Side-chain preferences of a nanobody modelled against a Chloroflexota PIN domain protein

The starting design is a 126-residue nanobody that rests mainly on its CDR3 loop, against a largely helical face of a PIN domain-containing protein from Chloroflexota. Every structure and binding outcome described here is a computational prediction, not a measurement.

Target: MACSRFGTKSLRDVNCLAIQPIFSAKLARLGLGNLANQVVVDTSLVVKWLIEESDSDKANQLARLWVRNNVEPVAPYLLPIEVANVLYQRVRRSQLSSEFAGLRMDDFFDYGLQFIQPVGLHRRAIELATQSQQGAAYDAHCLALAELLGCEYWTADERFYNAVSPAYPQVRLLSTFTG

Starting nanobody: QVQLVESGGGLVQAGGSLRLSCAVSGRSLSNYSVGWFRQAPGKEREFVATILWNNGRTLYADSVKGRFTISRDTAKNMVFLQMNSLKIEDTALYYCAVGRRGFWFLLGEEIAYSYWGQGTQVTVSS

In silico complex, binder last:
Amino acid sequence: MACSRFGTKSLRDVNCLAIQPIFSAKLARLGLGNLANQVVVDTSLVVKWLIEESDSDKANQLARLWVRNNVEPVAPYLLPIEVANVLYQRVRRSQLSSEFAGLRMDDFFDYGLQFIQPVGLHRRAIELATQSQQGAAYDAHCLALAELLGCEYWTADERFYNAVSPAYPQVRLLSTFTG
Amino acid sequence: QVQLVESGGGLVQAGGSLRLSCAVSGRSLSNYSVGWFRQAPGKEREFVATILWNNGRTLYADSVKGRFTISRDTAKNMVFLQMNSLKIEDTALYYCAVGRRGFWFLLGEEIAYSYWGQGTQVTVSS
């Protein structure tokens, strides 16, 4: 749970890092034991697991690698809403029934992705979007999350990848995955 | 501690039927899948069927689809494999396995399963 602005003044004066789940995970990674690595995923990649597409085999192989190596996929809180919207757009185009899209949304939650929002995520996402001259800050949230966690961000969005990867090598493109 | 106890194996003639049972203790199966794997002599262990505990969704290996049915009894924490129209190639040691739910495309693979039983032998004679 991110810091709340409602009903508390101390959030402006207090370091929220001590109470955030991501801060606890960072402490665990820094010396409390051998913890699994993390990886940030976005909607473009998740869709490859939910709907069969030409690069779904690569996406499945990538997920297998993460499971084998105890790598935990994580994402910003917006991801479920974005996934639902992508599924709904397929319903609008008569590519899926509404019922079938609901079953795919159930599959998405079965993946067990952890949704996290460390302190400073949104501010950093705005900065990264600005530095990369993006038309919106949505994709920059995944990059910001990966930066704050010190991990990779895997995407199937080639346009975003091309825009940011020269400056942010933690961004990885699904099409470059070879196994 | 999680314990899985398989039962119901035995000798059966080709074309016959057997029902395997797996009793799971020591863990709530919410957010878990329970599956069956088998290993014939000299072969790699292979996927047979799995069931997601919460909603009962199932996945079957192509080689058993239409002949085998996996089911669960949530009150008894048990999983069953009804095996009909048995073939000689179904002869194997059958293992029950428990794994956390996750990517559905991995539920047919051993990597998805963390807890394994000792197995029950099924022998199909001609």
């Amino acid at each position: 749970m991110a810091c709340s602005r409602f009903g508390t003044k101390s959030l402006r004066d207090v370091n929220c890092l001590a109470i955030q789940p991501i801060f606890s995970a960072k402490l665990a990674r820094l010396g409390l034991g051998n913890l699994a690595n993390q990886v940030v995923v976005d909607t473009s990649l998740v869709v490859k697991w939910l709907i069969e597409e030409s690069d779904s085999d690569k996406a499945n192989q990538l997920a297998r690698l993460w499971v084998r190596n105890n790598v935990e996929p994580v994402a910003p809180y917006l991801l479920p809403i974005e996934v639902a919207n992508v599924l709904y757009q397929r319903v609008r185009r008569s590519q899926l029934s509404s019922e079938f899209a609901g079953l795919r949304m159930d599959d998405f939650f079965d993946y067990g992705l952890q949704f996290i929002q460390p302190v400073g995520l949104h501010r950093r996402a705005i900065e990264l979007a600005t530095q990369s001259q993006q038309g919106a800050a949505y994709d920059a949230h995944c990059l910001a999350l990966a930066e704050l966690l010190g991990c990779e961000y895997w995407t199937a969005d080639e346009r975003f990848y091309n825009a940011v990867s020269p400056a942010y090598p933690q961004v990885r493109l699904l099409s470059t995955f070879t196994g | 501690q999680v314990q899985l106890v398989e039962s119901g194996g035995g000798l059966v003639q080709a074309g016959g039927s057997l029902r395997l049972s797996c009793a799971v203790s020591g863990r709530s199966l919410s957010n878990y899948s329970v599956g069956w794997f088998r290993q014939a002599p000299g072969k790699e262990r292979e996927f047979v069927a799995t069931i997601l505990w919460n909603n009962g969704r199932t996945l079957y290996a192509d080689s058993v689809k239409g002949r085998f049915t996996i089911s669960r009894d949530t009150a008894k924490n048990m999983v069953f494999l009804q095996m009909n129209s048995l073939k000689i190639e179904d002869t194997a040691l059958y293992y029950c396995a428990v794994g956390r739910r996750g990517f559905w495309f991995l539920l047919g693979e051993e990597i998805a399963y963390s807890y394994w039983g000792q197995g029950t032998q099924v022998t199909v004679s001609s």

Numbering runs sequentially along each chain, not by an antibody scheme. In the binder's CDR3, Phe103, Phe105, Leu106 and Ile111 cover a patch centred on target Trp49, Ala63 and Val67. Around it, binder Arg57, Arg101 and Glu109 form salt bridges with target Asp107, Asp110 and Arg64, respectively. Each variant carries mutations in the binder and is compared with its parent, the best design up to that point.

Leu106→Phe enlarges a CDR3 residue that lies against target Arg64 and Val67. Predicted affinity falls. The ring also reaches target Ala63, but the pose shifts and binder Arg101 loses its salt bridge, although new contacts form elsewhere. The extra bulk probably cannot be housed without moving the nanobody.

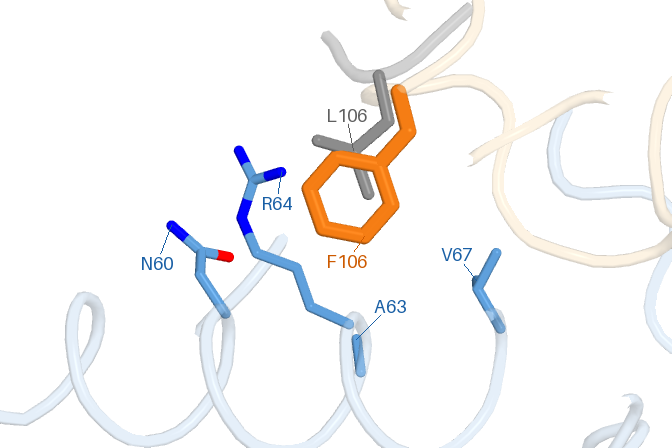
Leu106→Phe near target Ala63, Arg64 and Val67, with the old binder laid onto the new pose, the old side chain gray, the new one orange and target residues blue. Throughout, dashed lines are the polar contacts of just the one model drawn; the discussion ignores those that don't recur across predictions.

Phe103→Thr + Phe105→Asn replaces two rings, the first touching target Trp49, Ala63, Val67 and Tyr111, the second target Trp49, Asn60 and Ala63. The pair is predicted to diminish binding. Thr103 only grazes target Val67, Asn105 hydrogen-bonds to target Asn60 and the Trp49 backbone, and the pose shifts. The new polar bonds apparently do not repay the lost hydrophobic burial.

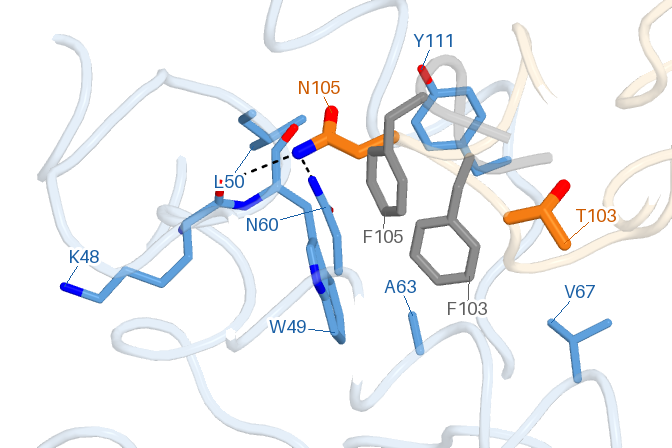
Phe103→Thr + Phe105→Asn, with target Trp49, Asn60, Ala63, Val67 and Tyr111.

Arg57→Lys + Phe105→Leu alters the CDR2 partner of target Asp107, which also lies near the like charge of target Arg104, and the ring beside target Trp49. Predicted affinity falls sharply. The model cannot place this variant reliably, so its contacts offer no explanation, and neither mutation can be singled out.

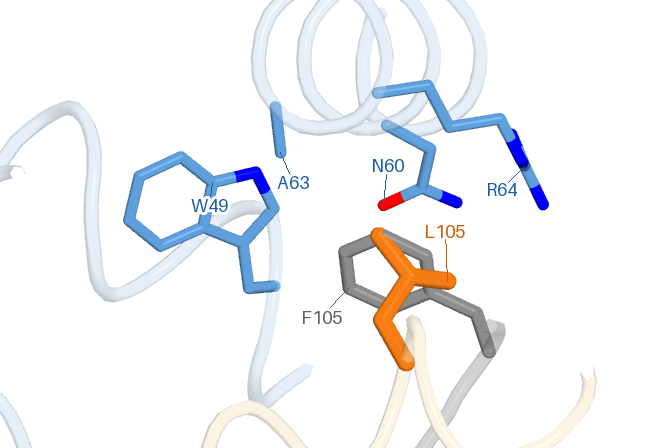
Phe105→Leu, with target Trp49, Asn60, Ala63 and Arg64.

Phe105→Val, on its own, puts a small branched side chain where the ring meets target Trp49, Asn60 and Ala63. A large loss of binding is predicted, and the pose is uncertain. Hydrophobicity alone seems insufficient here; the reach and flat face of the ring may be needed.

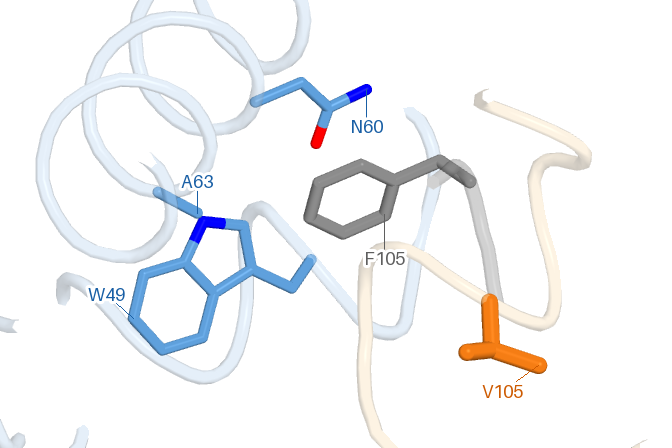
Phe105→Val laid onto the parent's pose, with target Trp49, Asn60 and Ala63.

Tyr32→Asp + Arg101→Gln changes a CDR1 residue with no steady target contact and the arginine paired with target Asp110. Predicted affinity rises, and this variant becomes the parent. Asp32 likewise makes no steady contact, while Gln101 hydrogen-bonds to the backbone of target Asp110. That aspartate now also engages binder Asn55 and Arg57. The rearranged polar network may account for the gain, but an indirect contribution from Asp32 cannot be excluded.

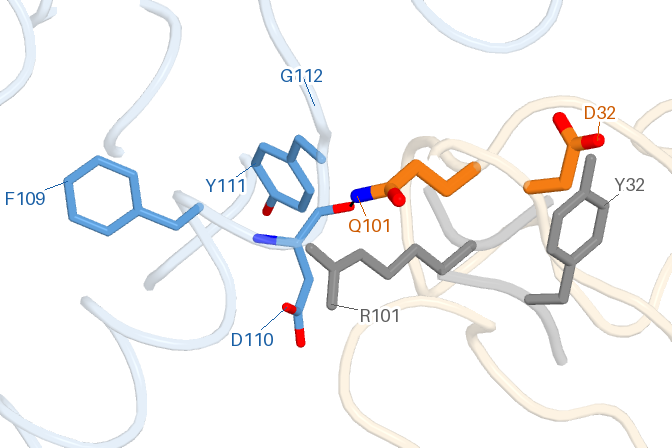
Tyr32→Asp + Arg101→Gln, with target Phe109, Asp110, Tyr111 and Gly112.

Arg57→Tyr + Phe105→Ile exchanges the arginine bridging target Asp107 and Asp110 and the ring against target Trp49, Asn60 and Ala63. Together they are predicted to diminish binding greatly. No dependable pose emerges, and the loss of either the charge or the ring could be responsible.

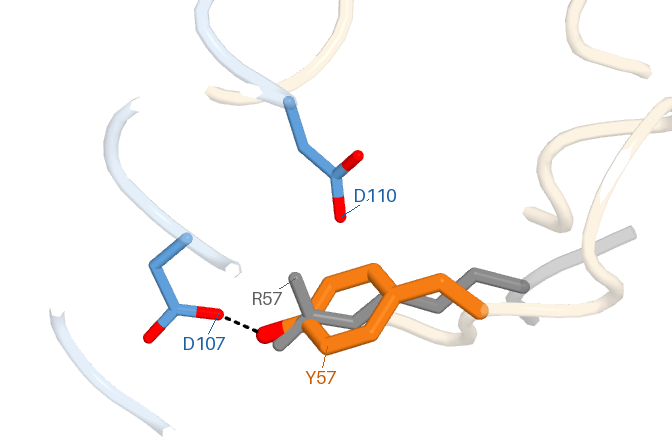
Arg57→Tyr, with target Asp107 and Asp110.

Leu52→Asn + Gly102→Gln affects a CDR2 leucine resting on target Asp110 and a CDR3 glycine that only brushes target Asp110 and Tyr111. Predicted affinity is essentially unchanged, and the parent is retained. Asn52 hydrogen-bonds to target Asp110, and Gln102 reaches target Val67. Both appear tolerated, although opposing effects could cancel.

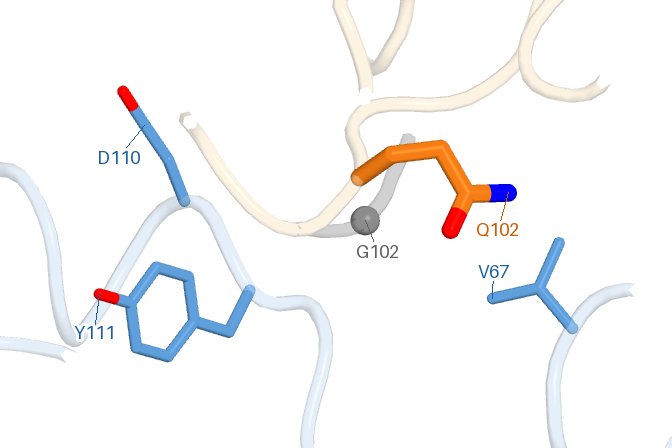
Gly102→Gln, with target Val67, Asp110 and Tyr111.

Arg57→Leu alone removes the positive charge facing target Asp107 and Asp110. Predicted affinity drops steeply, leaving no well-defined pose. Leucine cannot form salt bridges, so the result suggests that these neighbouring carboxylates need a cationic partner.

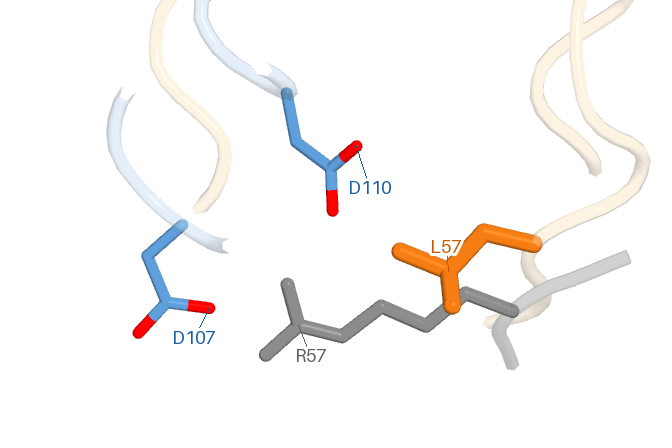
Arg57→Leu, with target Asp107 and Asp110.

Phe103→Asp + Leu106→Gly replaces the ring contacting target Trp49, Ala63, Val67, Pro73 and Tyr111, along with the leucine on target Arg64 and Val67. Binding is predicted to be far weaker, and the nanobody's placement is unresolved. Burying a carboxylate and deleting a packing side chain are both plausible costs, which this variant does not separate.

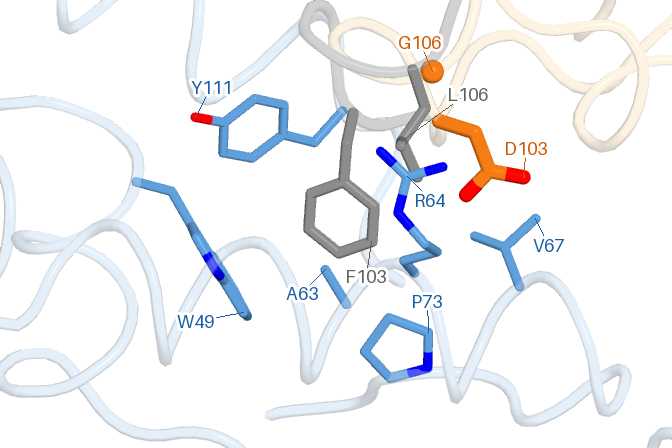
Phe103→Asp + Leu106→Gly laid onto the parent's pose, with target Trp49, Ala63, Arg64, Val67, Pro73 and Tyr111.

Leu106→Tyr introduces a phenol in place of the leucine on target Arg64 and Val67. This is predicted to diminish binding severely, and no trustworthy pose results. Taken with the phenylalanine variant, it suggests that this spot on the helix suits leucine better than an aromatic ring.

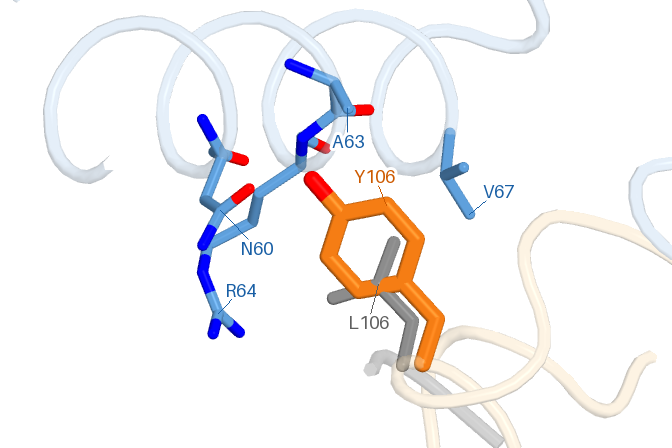
Leu106→Tyr laid onto the parent's pose, with target Asn60, Ala63, Arg64 and Val67.

Gly102→Ala + Ile111→Leu adds a methyl group to the glycine near target Asp110 and Tyr111 and reshapes the residue touching target Val67 and Arg68. The combination is predicted to boost binding and is carried forward. Ala102 packs against target Val67, while binder Leu111 keeps that valine but no longer touches target Arg68. Better coverage of the valine or a stiffer loop may help, though neither mutation is isolated.

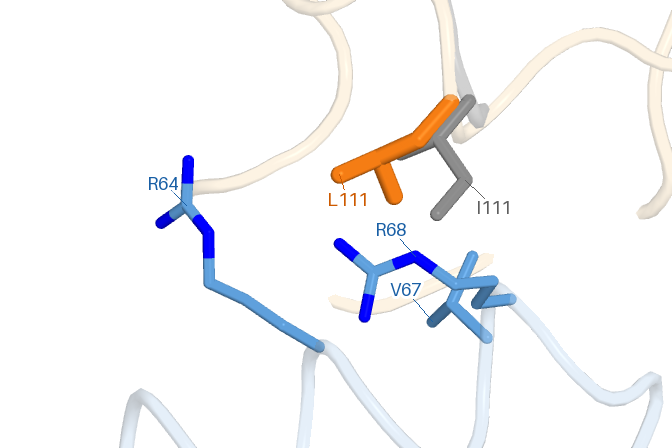
Ile111→Leu, with target Arg64, Val67 and Arg68.

Leu52→Tyr + Arg100→Leu changes the leucine on target Asp110 and a CDR3 arginine hydrogen-bonded to the backbone of target Val71. Predicted affinity falls by a wide margin. Tyr52 still meets target Asp110, but Leu100 has no steady contact, and binder Ala102 and Phe103 lose target Val67 and Pro73, respectively. Arg100 may anchor this edge of the loop, although the bulk of Tyr52 could also contribute.

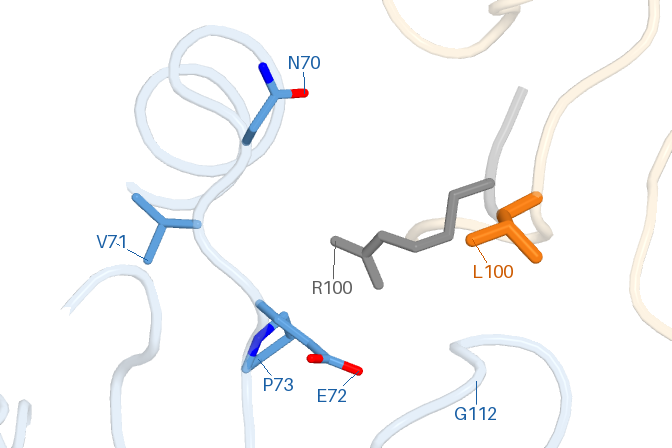
Arg100→Leu, with target Asn70, Val71, Glu72, Pro73 and Gly112.

Ala102→Leu extends the side chain that touches target Val67. Predicted affinity rises, making this variant the new parent. Leu102 spans target Val67 and Pro73, probably filling nonpolar space beyond the reach of alanine. Because the mutation is made alone, the gain can be assigned to it.

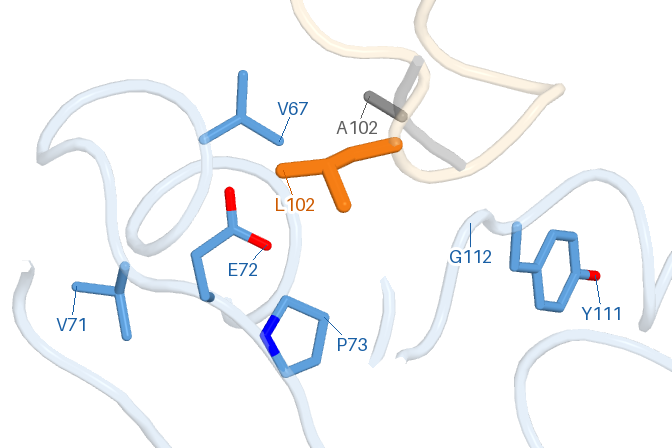
Ala102→Leu, with target Val67, Val71, Glu72, Pro73, Tyr111 and Gly112.

Arg57→Lys + Phe103→Leu alters the partner of target Asp107 and Asp110 and the ring now nested among target Trp49, Ala63, Trp66, Val67, Pro73 and Tyr111. The variant is predicted to bind less well. Lys57 preserves the salt bridges, whereas Leu103 keeps a backbone hydrogen bond to target Tyr111 but no longer packs against that residue, Trp66 or Val67. Binder Leu102 also loses target Val67. An underfilled pocket is the likelier cause, though lysine may share the cost.

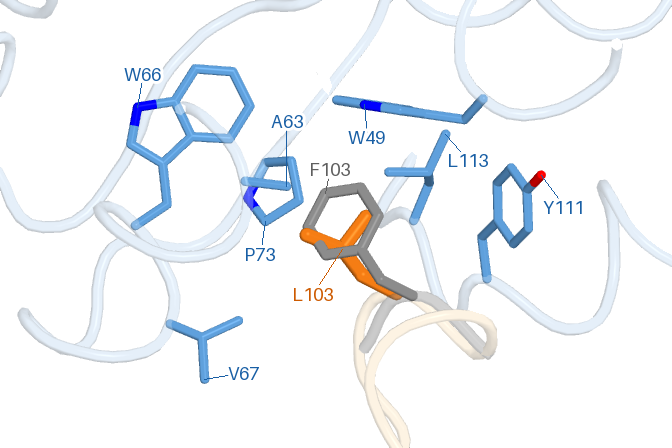
Phe103→Leu, with target Trp49, Ala63, Trp66, Val67, Pro73 and Tyr111.

Leu52→Ala + Arg100→Gly trims the leucine on target Asp110 and the arginine that now bonds to target Glu72 and the Gly112 backbone. Predicted affinity falls substantially. Neither new residue holds a steady contact, binder Gln101 loses its hydrogen bond, and binder Phe105 leaves target Ala63. Removing these peripheral supports together seems to loosen CDR3.

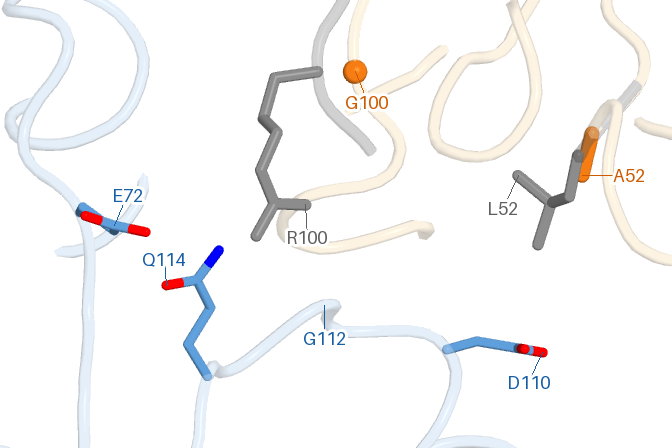
Leu52→Ala + Arg100→Gly, with target Glu72, Asp110, Gly112 and Gln114.

The best design overall is the Ala102→Leu variant, which differs from the start by Tyr32→Asp + Arg101→Gln + Gly102→Leu + Ile111→Leu. It is predicted to bind far better than the starting nanobody, with a confidently modelled interface.

Final nanobody: QVQLVESGGGLVQAGGSLRLSCAVSGRSLSNDSVGWFRQAPGKEREFVATILWNNGRTLYADSVKGRFTISRDTAKNMVFLQMNSLKIEDTALYYCAVGRQLFWFLLGEELAYSYWGQGTQVTVSS

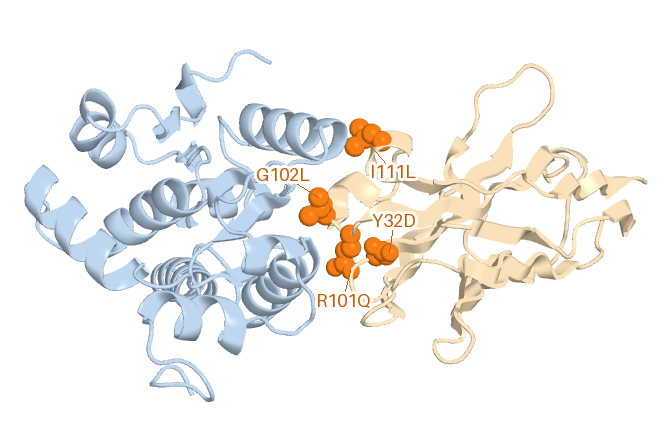
The final complex, with the target pale blue, the binder pale orange and side chains that differ from the start as orange spheres.

Against this target, the predictions favor a hydrophobic CDR3 core. Binder Phe103 fills the pocket around target Trp49, Trp66 and Tyr111, Phe105 lies against target Trp49 and Asn60, and leucines at binder positions 102, 106 and 111 surround target Val67. Binder Trp104, never varied, covers target Asp110 and Tyr111.

At the rim, they favor complementary charges and hydrogen bonds: binder Arg57 facing target Asp107 and Asp110, binder Arg100 facing target Glu72, and the unvaried binder Glu109 facing target Arg64. Binder Leu52, Asn55 and Gln101 gather around target Asp110. The predictions argue against an uncharged residue at binder position 57, a small side chain at 105 and aromatic rings at 106. On evidence from paired mutations only, they also disfavor shrinking Phe103 or replacing Arg100.